The starting design is a 64-residue helical minibinder set against the endoribonuclease YbeY from Chloroflexota.

Target sequence: MKRLRSAGMGSTRAEIVVRAPRAYQAPGRLAGIRRAARAVLQDHGLEGKATLTVVLTDEESIRALNRRYRGVDAPTDVLAFPMDLELRPGVRHLGDIVIAFPYAARQAEREGHPLEGELALLVVHGALHLLGYDHDTPAAQRRMWARQRAILERLGFPDVAP

Starting binder: MTIAEFIERLRAMRDDPDTPPEFRELLQELIEALENGDRNVEVLSPIFLRLRAQHGADGWDLFR

Predicted starting complex, target first:
């Protein structure tokens, strides 16, 4: 029995796009990032109903975005840029997640975490922000951290969640 | 918002006399892509990010 129809259609329609300079690429990395973003969509019943992008970039680039978008002239590990656009009936583009790869790599080493787990954490964190989560109150933080932990455990990275 | 509503917002900002010329060019590029039927995030997302990088917080209203 052939299974080609489901796999091909699902991937194209889910539309998790990952961009990274070649220097930041490694076997399985982009697929792992897609898997992390997809897990957030699945957790929220959005598989096939949403798109988003993840961009790996350098610290200078994310610092410039942080300055312009948040008014903070400093590097950061991740920025999430929400968007409310229906690309086609029933399919929303949630926005963009931008990750500073060198910052993530140093953080993973400092904490003794696998780099791929740190990247998964930042992807999950960013995707939850695109969906409207925040952590500016203790109650909001508990909700967001609980979702992060559950998703990361399913992805095989239980030790990287805050 | 729908694509039609988004294009209307993009045109309004493109035609605003206070919009910087460089930003107006990016807005026109996005409008043309959408009018040509581009719905592929691989095509659209780089333009979104360039707009955010150039306009900062003020460009934020375009996307919400």

All structures and binding effects here come from computation, not measurement.

The binder's third helix runs across the target's strands. Its Val41 and Glu42 rest on target Val17, Ser45 hydrogen-bonds to target Thr53 and Asp96, and Arg52 forms a salt bridge with that same aspartate. Binder Ile3, Phe6, Phe48 and Phe63 cover a hydrophobic stretch formed by target Met83, Leu85 and Leu87. Backbone hydrogen bonds tie binder Met1 to target Asp84 and Glu86.

## Trial 1: Phe6Tyr, Phe48His, Gln54Met, Arg64Asn

If these four edits are engineered into the binder, the target is predicted to find it a looser partner. Binder Phe48 lies against target Met83 and His93, whereas the smaller, more polar histidine keeps only Met83. Binder Met54 loses the backbone hydrogen bond to target Arg68, Tyr6 preserves the old packing, and Asn64 adds little. Either loss could matter, and the starting design remains the incumbent.

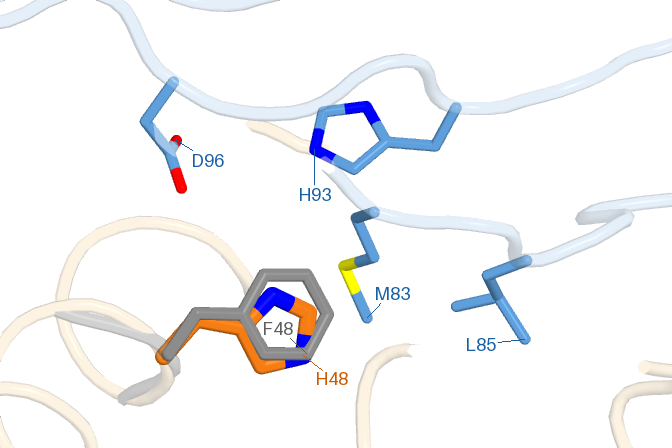
Phe48His beside target Met83 and His93, with the old side chain gray, the new one orange and target residues blue. Dashes in these pictures mark polar contacts in a single prediction; a bond that most other predictions lack is treated as absent in the text.

## Trial 2: Thr2Arg, Leu49Trp

The sequence containing Thr2Arg and Leu49Trp is predicted to bind about as tightly as the incumbent. Binder Leu49 sits against target Asp96, while the larger tryptophan reaches the hydrophobic target residues Val55, Leu65 and Val98. Binder Arg2 stays peripheral. Elsewhere, binder Ser45 and Arg52 each lose a hydrogen bond, perhaps offsetting the new packing. Neither edit is kept.

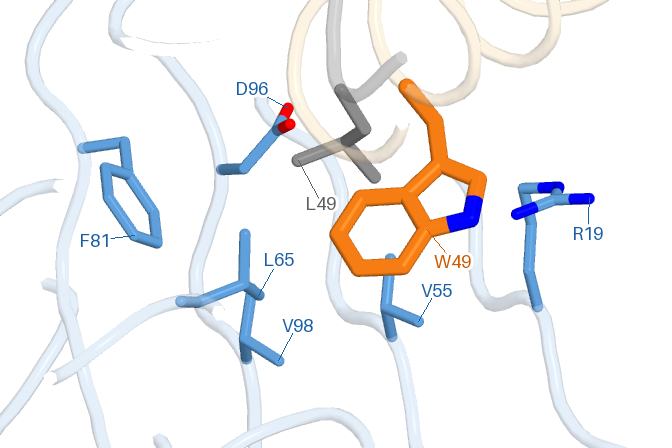
Leu49Trp among target Val55, Leu65, Asp96 and Val98.

## Trial 3: Ala57Pro

Against the incumbent, Ala57Pro likely ties on predicted binding. The alanine shares a backbone hydrogen bond with target Arg68. Proline, which has no amide hydrogen to donate, leans against that arginine instead. The exchange appears even, and alanine stays.

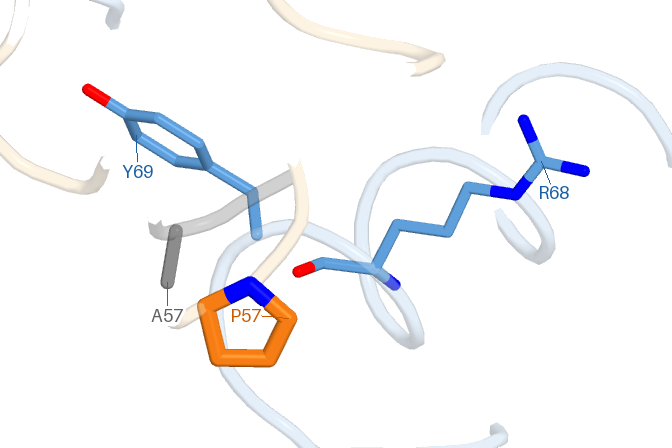
Ala57Pro beside target Arg68 and Tyr69.

## Trial 4: Glu42Phe, Phe63Tyr

According to the prediction, Glu42Phe and Phe63Tyr make the binder far worse at holding the target. In the incumbent, Glu42 touches target Val17, and Phe63 covers target Met83 while its backbone bonds to target Asp84. Both replacements add bulk, but the variant cannot be placed reliably, so crowding is only a guess. Both are dropped.

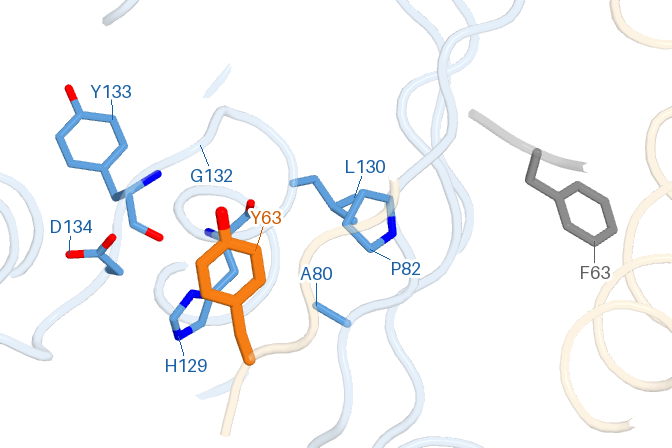
Phe63Tyr laid onto the incumbent's pose, near target Pro82, His129 and Tyr133.

## Trial 5: Phe6Tyr, Phe48Asp, Arg52Lys, Arg64Tyr

In this variant, the modelled bond with the target is about as strong as in the incumbent. The binder, however, sits differently. Its Asp48 leaves target Met83 and His93 for a salt bridge with target Arg19. Binder Lys52 gives up the arginine's contacts and lies near Arg19's like charge. Binder Tyr6 still covers target Met83 and Leu85, and Tyr64 only grazes the surface. Since the tie belongs to another pose, it does not show that aspartate suits the original site. The incumbent stands.

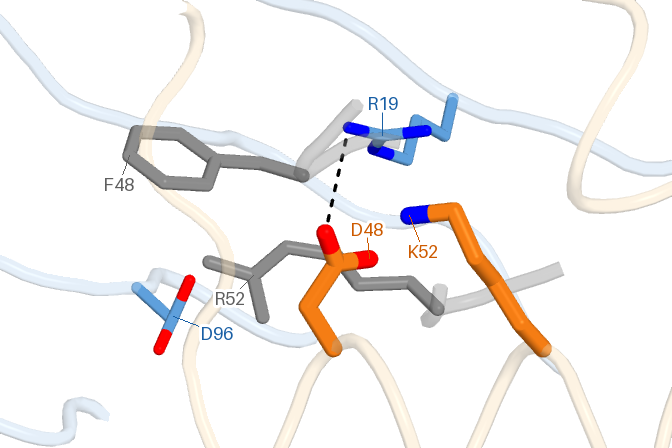
Arg52Lys and Phe48Asp near target Arg19 and Asp96, with the old binder laid onto the new pose.

## Trial 6: Phe6Leu, Val41Tyr, Ala53Val, Gly56Leu

With these edits built in, the target is expected to find the binder a far looser partner. Binder Val41 fits against target Val17, Thr51 and His93, where tyrosine may be too large. Binder positions 53 and 56 also grow, beside target Arg68, while position 6 shrinks. No dependable pose emerges to separate these effects, and the set is discarded.

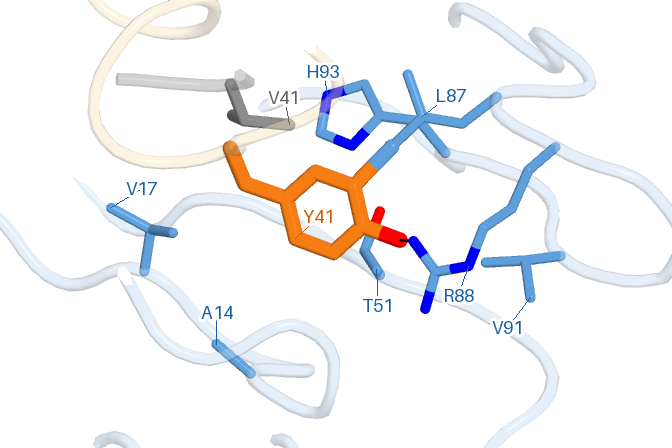
Val41Tyr near target Val17, Thr51 and His93.

## Trial 7: Phe48Tyr, Ala57Leu

The sequence containing Phe48Tyr and Ala57Leu is computed to bind far more loosely. The first edit adds a hydroxyl to the ring that meets target Met83 and His93, which could be costly if buried without a partner. The second enlarges the residue whose backbone bonds to target Arg68. The new contacts are uncertain, and neither edit is kept.

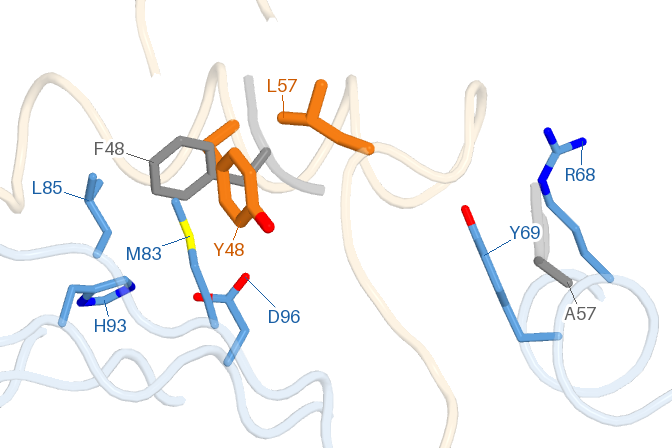
Phe48Tyr and Ala57Leu with target Arg68, Met83 and His93.

## Trial 8: Leu44Ile

Against the incumbent, Leu44Ile likely loses on predicted binding. Binder Leu44 only brushes target Leu87, and the variant has no trustworthy placement, so contacts do not explain the loss. Isoleucine branches next to the backbone and may suit the third helix less well. Leucine stays.

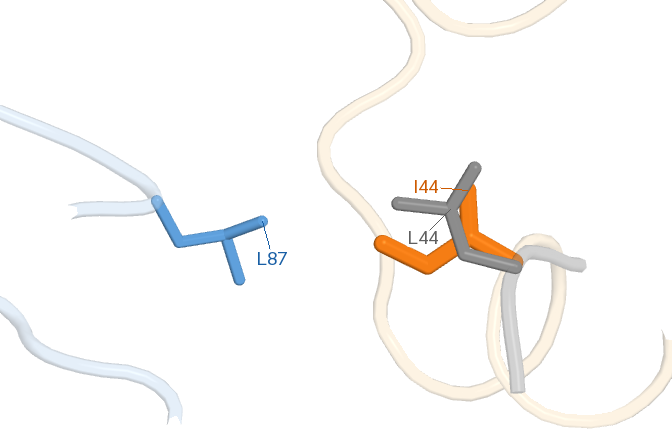
Leu44Ile beside target Leu87.

## Trial 9: Arg39Glu, Phe63His

The prediction has Arg39Glu and Phe63His making the binder much worse at holding the target. The charge reversal falls in a loop that merely skims target Leu87 and Arg88, while histidine replaces a hydrophobic ring on target Met83. The resulting pose is unresolved, and the pair is dropped. As in trial 4, losing binder Phe63 may matter, but neither trial isolates it.

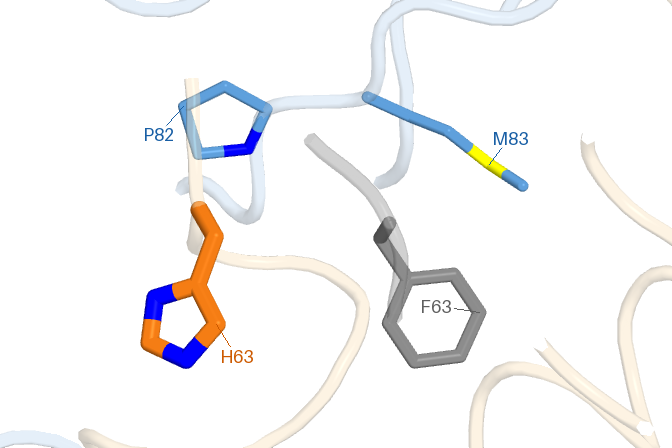
Phe63His laid onto the incumbent's pose, beside target Pro82 and Met83.

## Trial 10: Phe6Lys, Glu42Gln, Pro46Ala, Leu49Pro

In this variant, the computed bond with the target is far weaker than in the incumbent. Lysine puts a charge where binder Phe6 covers target Met83 and Leu85. The other edits alter the helix face that meets target Val17, Arg19 and Asp96, and a proline at 49 could distort that helix. Without a reliable pose these remain inferences. Nothing carries forward.

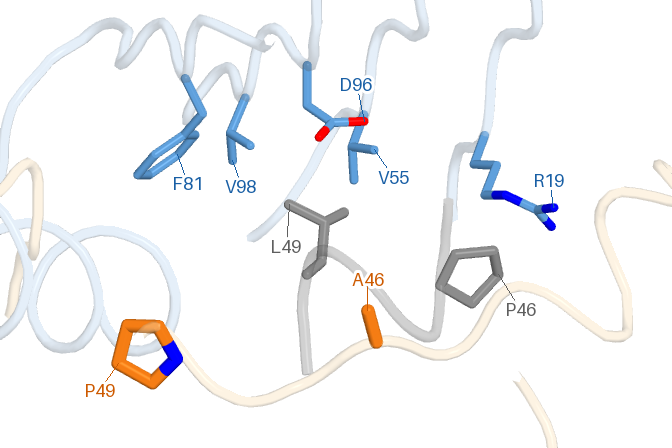
Leu49Pro and Pro46Ala laid onto the incumbent's pose, near target Arg19, Phe81 and Asp96.

## Trial 11: Glu42Tyr, Phe48Tyr, Trp60Ile, Arg64Tyr

If the binder takes these edits, the target is predicted to find it a much looser partner. Binder Trp60 and Arg64 make little or no contact, whereas Glu42 meets target Val17 and Phe48 meets target Met83 and His93. An aromatic at 42 and tyrosine at 48 each recall an earlier large loss, though the uncertain placement cannot confirm either as the cause. The incumbent is unchanged.

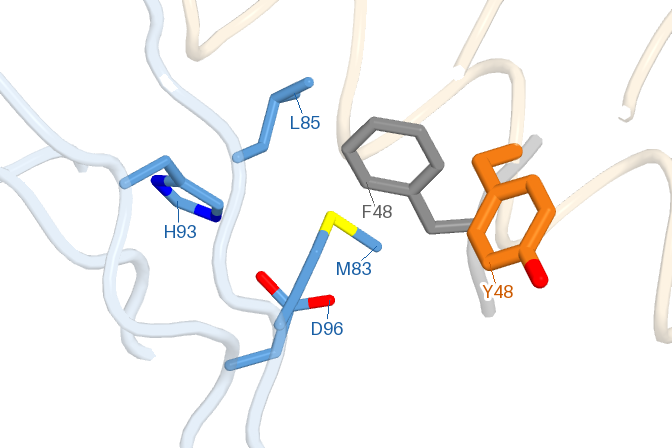
Phe48Tyr among target Met83, Leu85, His93 and Asp96.

## Trial 12: Met1Phe, Ile3Thr, Leu44Arg, Ala57Leu

The sequence containing these edits is expected to bind far more loosely. Binder Ile3 nestles against target Leu85 and Leu87, and threonine offers them less hydrophobic surface. Arginine also brings charge near target Leu87, while binder positions 1 and 57 are both sites of backbone hydrogen bonds to the target. The variant finds no clear pose, leaving the cause open, and is set aside.

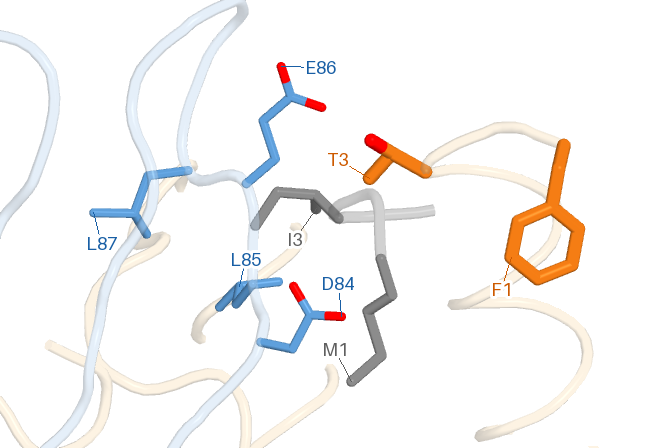
Ile3Thr and Met1Phe laid onto the incumbent's pose, along target Asp84 to Leu87.

## Trial 13: Phe6Leu, Val41Met, Arg52Phe, Trp60Lys

Against the incumbent, this combination likely wins on predicted binding. Binder position 52 surrenders its salt bridge to target Asp96 and its hydrogen bonds to the backbone of target Phe81 and Pro82. The new phenylalanine settles among target Tyr69, Phe81 and Met83, a largely nonpolar patch that plausibly suits a ring. Binder Lys60 lies along target Tyr69 and hydrogen-bonds to its backbone, where tryptophan hardly reached.

Binder Met41 keeps target His93 and trades Val17 and Thr51 for Leu87, while Leu6 keeps only target Leu85. Nearby, binder Leu49 shifts from target Asp96 to Val98, Ala53 from target Arg68 to Leu65, and Phe48 loses target His93. Better hydrophobic packing may explain the gain, but no single edit can claim it. All four enter the new incumbent.

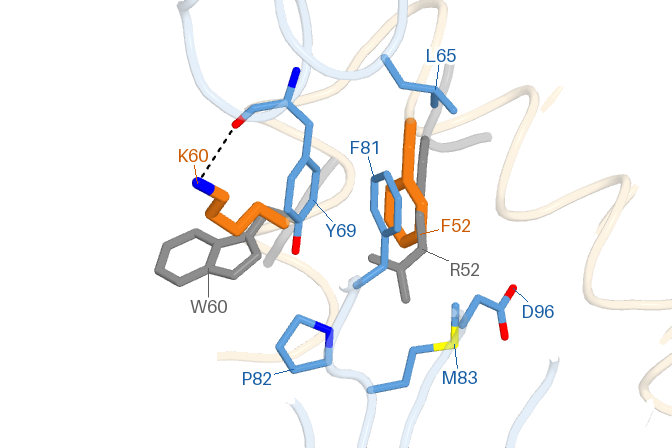
Arg52Phe and Trp60Lys with target Tyr69, Phe81, Met83 and Asp96.

## Trial 14: Leu6Tyr

According to the prediction, Leu6Tyr makes the binder far worse at holding the target. Leucine touches target Leu85, but the tyrosine variant cannot be positioned with confidence. Tyr6 kept its contacts in trials 1 and 5, so tolerance for it may depend on the surrounding binder residues. Leucine is retained.

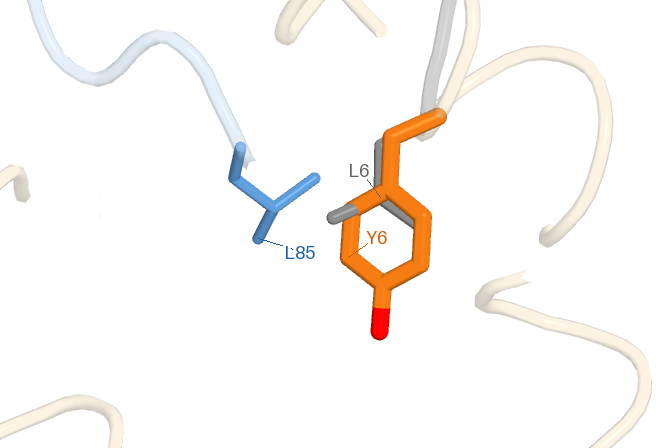
Leu6Tyr beside target Leu85.

## Trial 15: Thr19Ser

In the Thr19Ser variant, the modelled bond with the target is stronger than in the incumbent. Neither residue at this loop position makes lasting contact with the target, so the interface offers no explanation. An effect on the binder's own shape is possible. Serine carries forward.

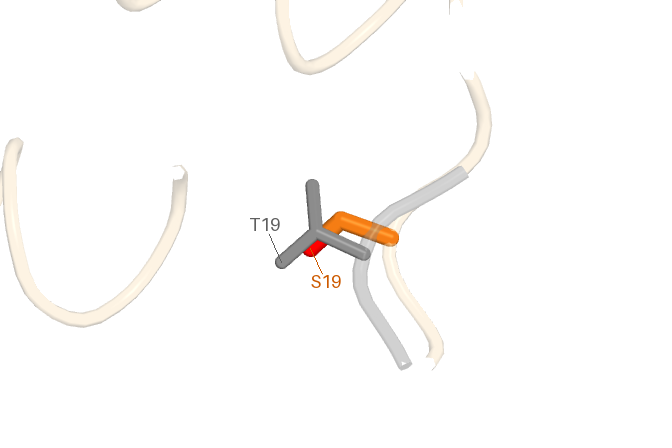
Thr19Ser, with no target residue close enough to draw.

## Trial 16: Phe23Leu, Asp38Glu

If Phe23Leu and Asp38Glu are engineered into the binder, the target is predicted to find it a tighter partner. Binder position 23 lies in the second helix and 38 in a loop, and neither steadily touches the target before or after. The benefit is presumably indirect and cannot be assigned to either edit. Both are kept.

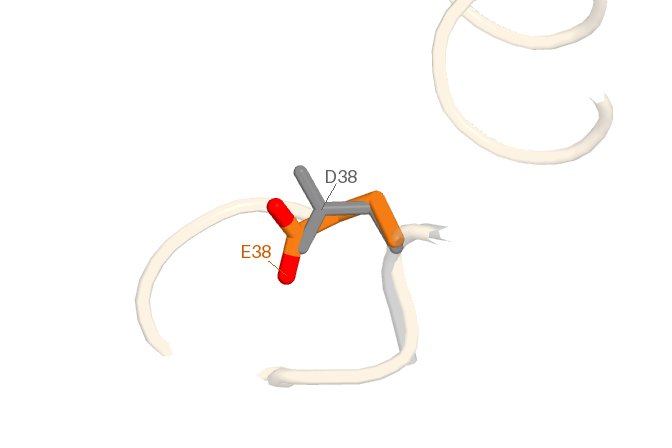
Asp38Glu, with no target residue close enough to draw.

## The final design and what the target wants

The best design carries Phe6Leu, Thr19Ser, Phe23Leu, Asp38Glu, Val41Met, Arg52Phe and Trp60Lys. It is predicted to bind far better than the start, with a confidently modelled interface.

Final binder: MTIAELIERLRAMRDDPDSPPELRELLQELIEALENGERNMEVLSPIFLRLFAQHGADGKDLFR

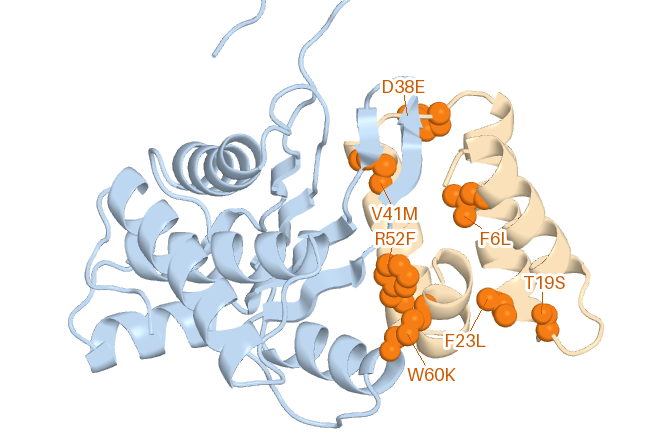
The final complex, with the target pale blue, the binder pale orange and side chains that differ from the start as orange spheres.

The predictions favor a largely hydrophobic third helix: methionine at 41 against target Leu87 and His93, phenylalanine at 48 on target Met83, leucine at 49 on target Phe81 and Val98, phenylalanine at 52 on target Tyr69 and Phe81, and alanine at 53 on target Leu65. Binder Glu42 and Pro46 meet target Val17 and Arg19, while binder Ile3, Leu6 and Phe63 complete the cover of target Met83, Leu85 and Leu87. The binder's polar anchors are the Met1 backbone, the small Ser45 hydroxyl bonding to target Thr53 and Asp96, and the long Lys60 reaching the backbone of target Tyr69.

The predictions disfavor isoleucine at binder position 44 and, once the trial 13 edits are present, tyrosine at 6. More tentatively, because these edits came in groups, they argue against aromatics at 42, tyrosine or histidine at 48 and 63, and proline at 49. They also reward some changes away from the interface, so the rest of the binder deserves attention too.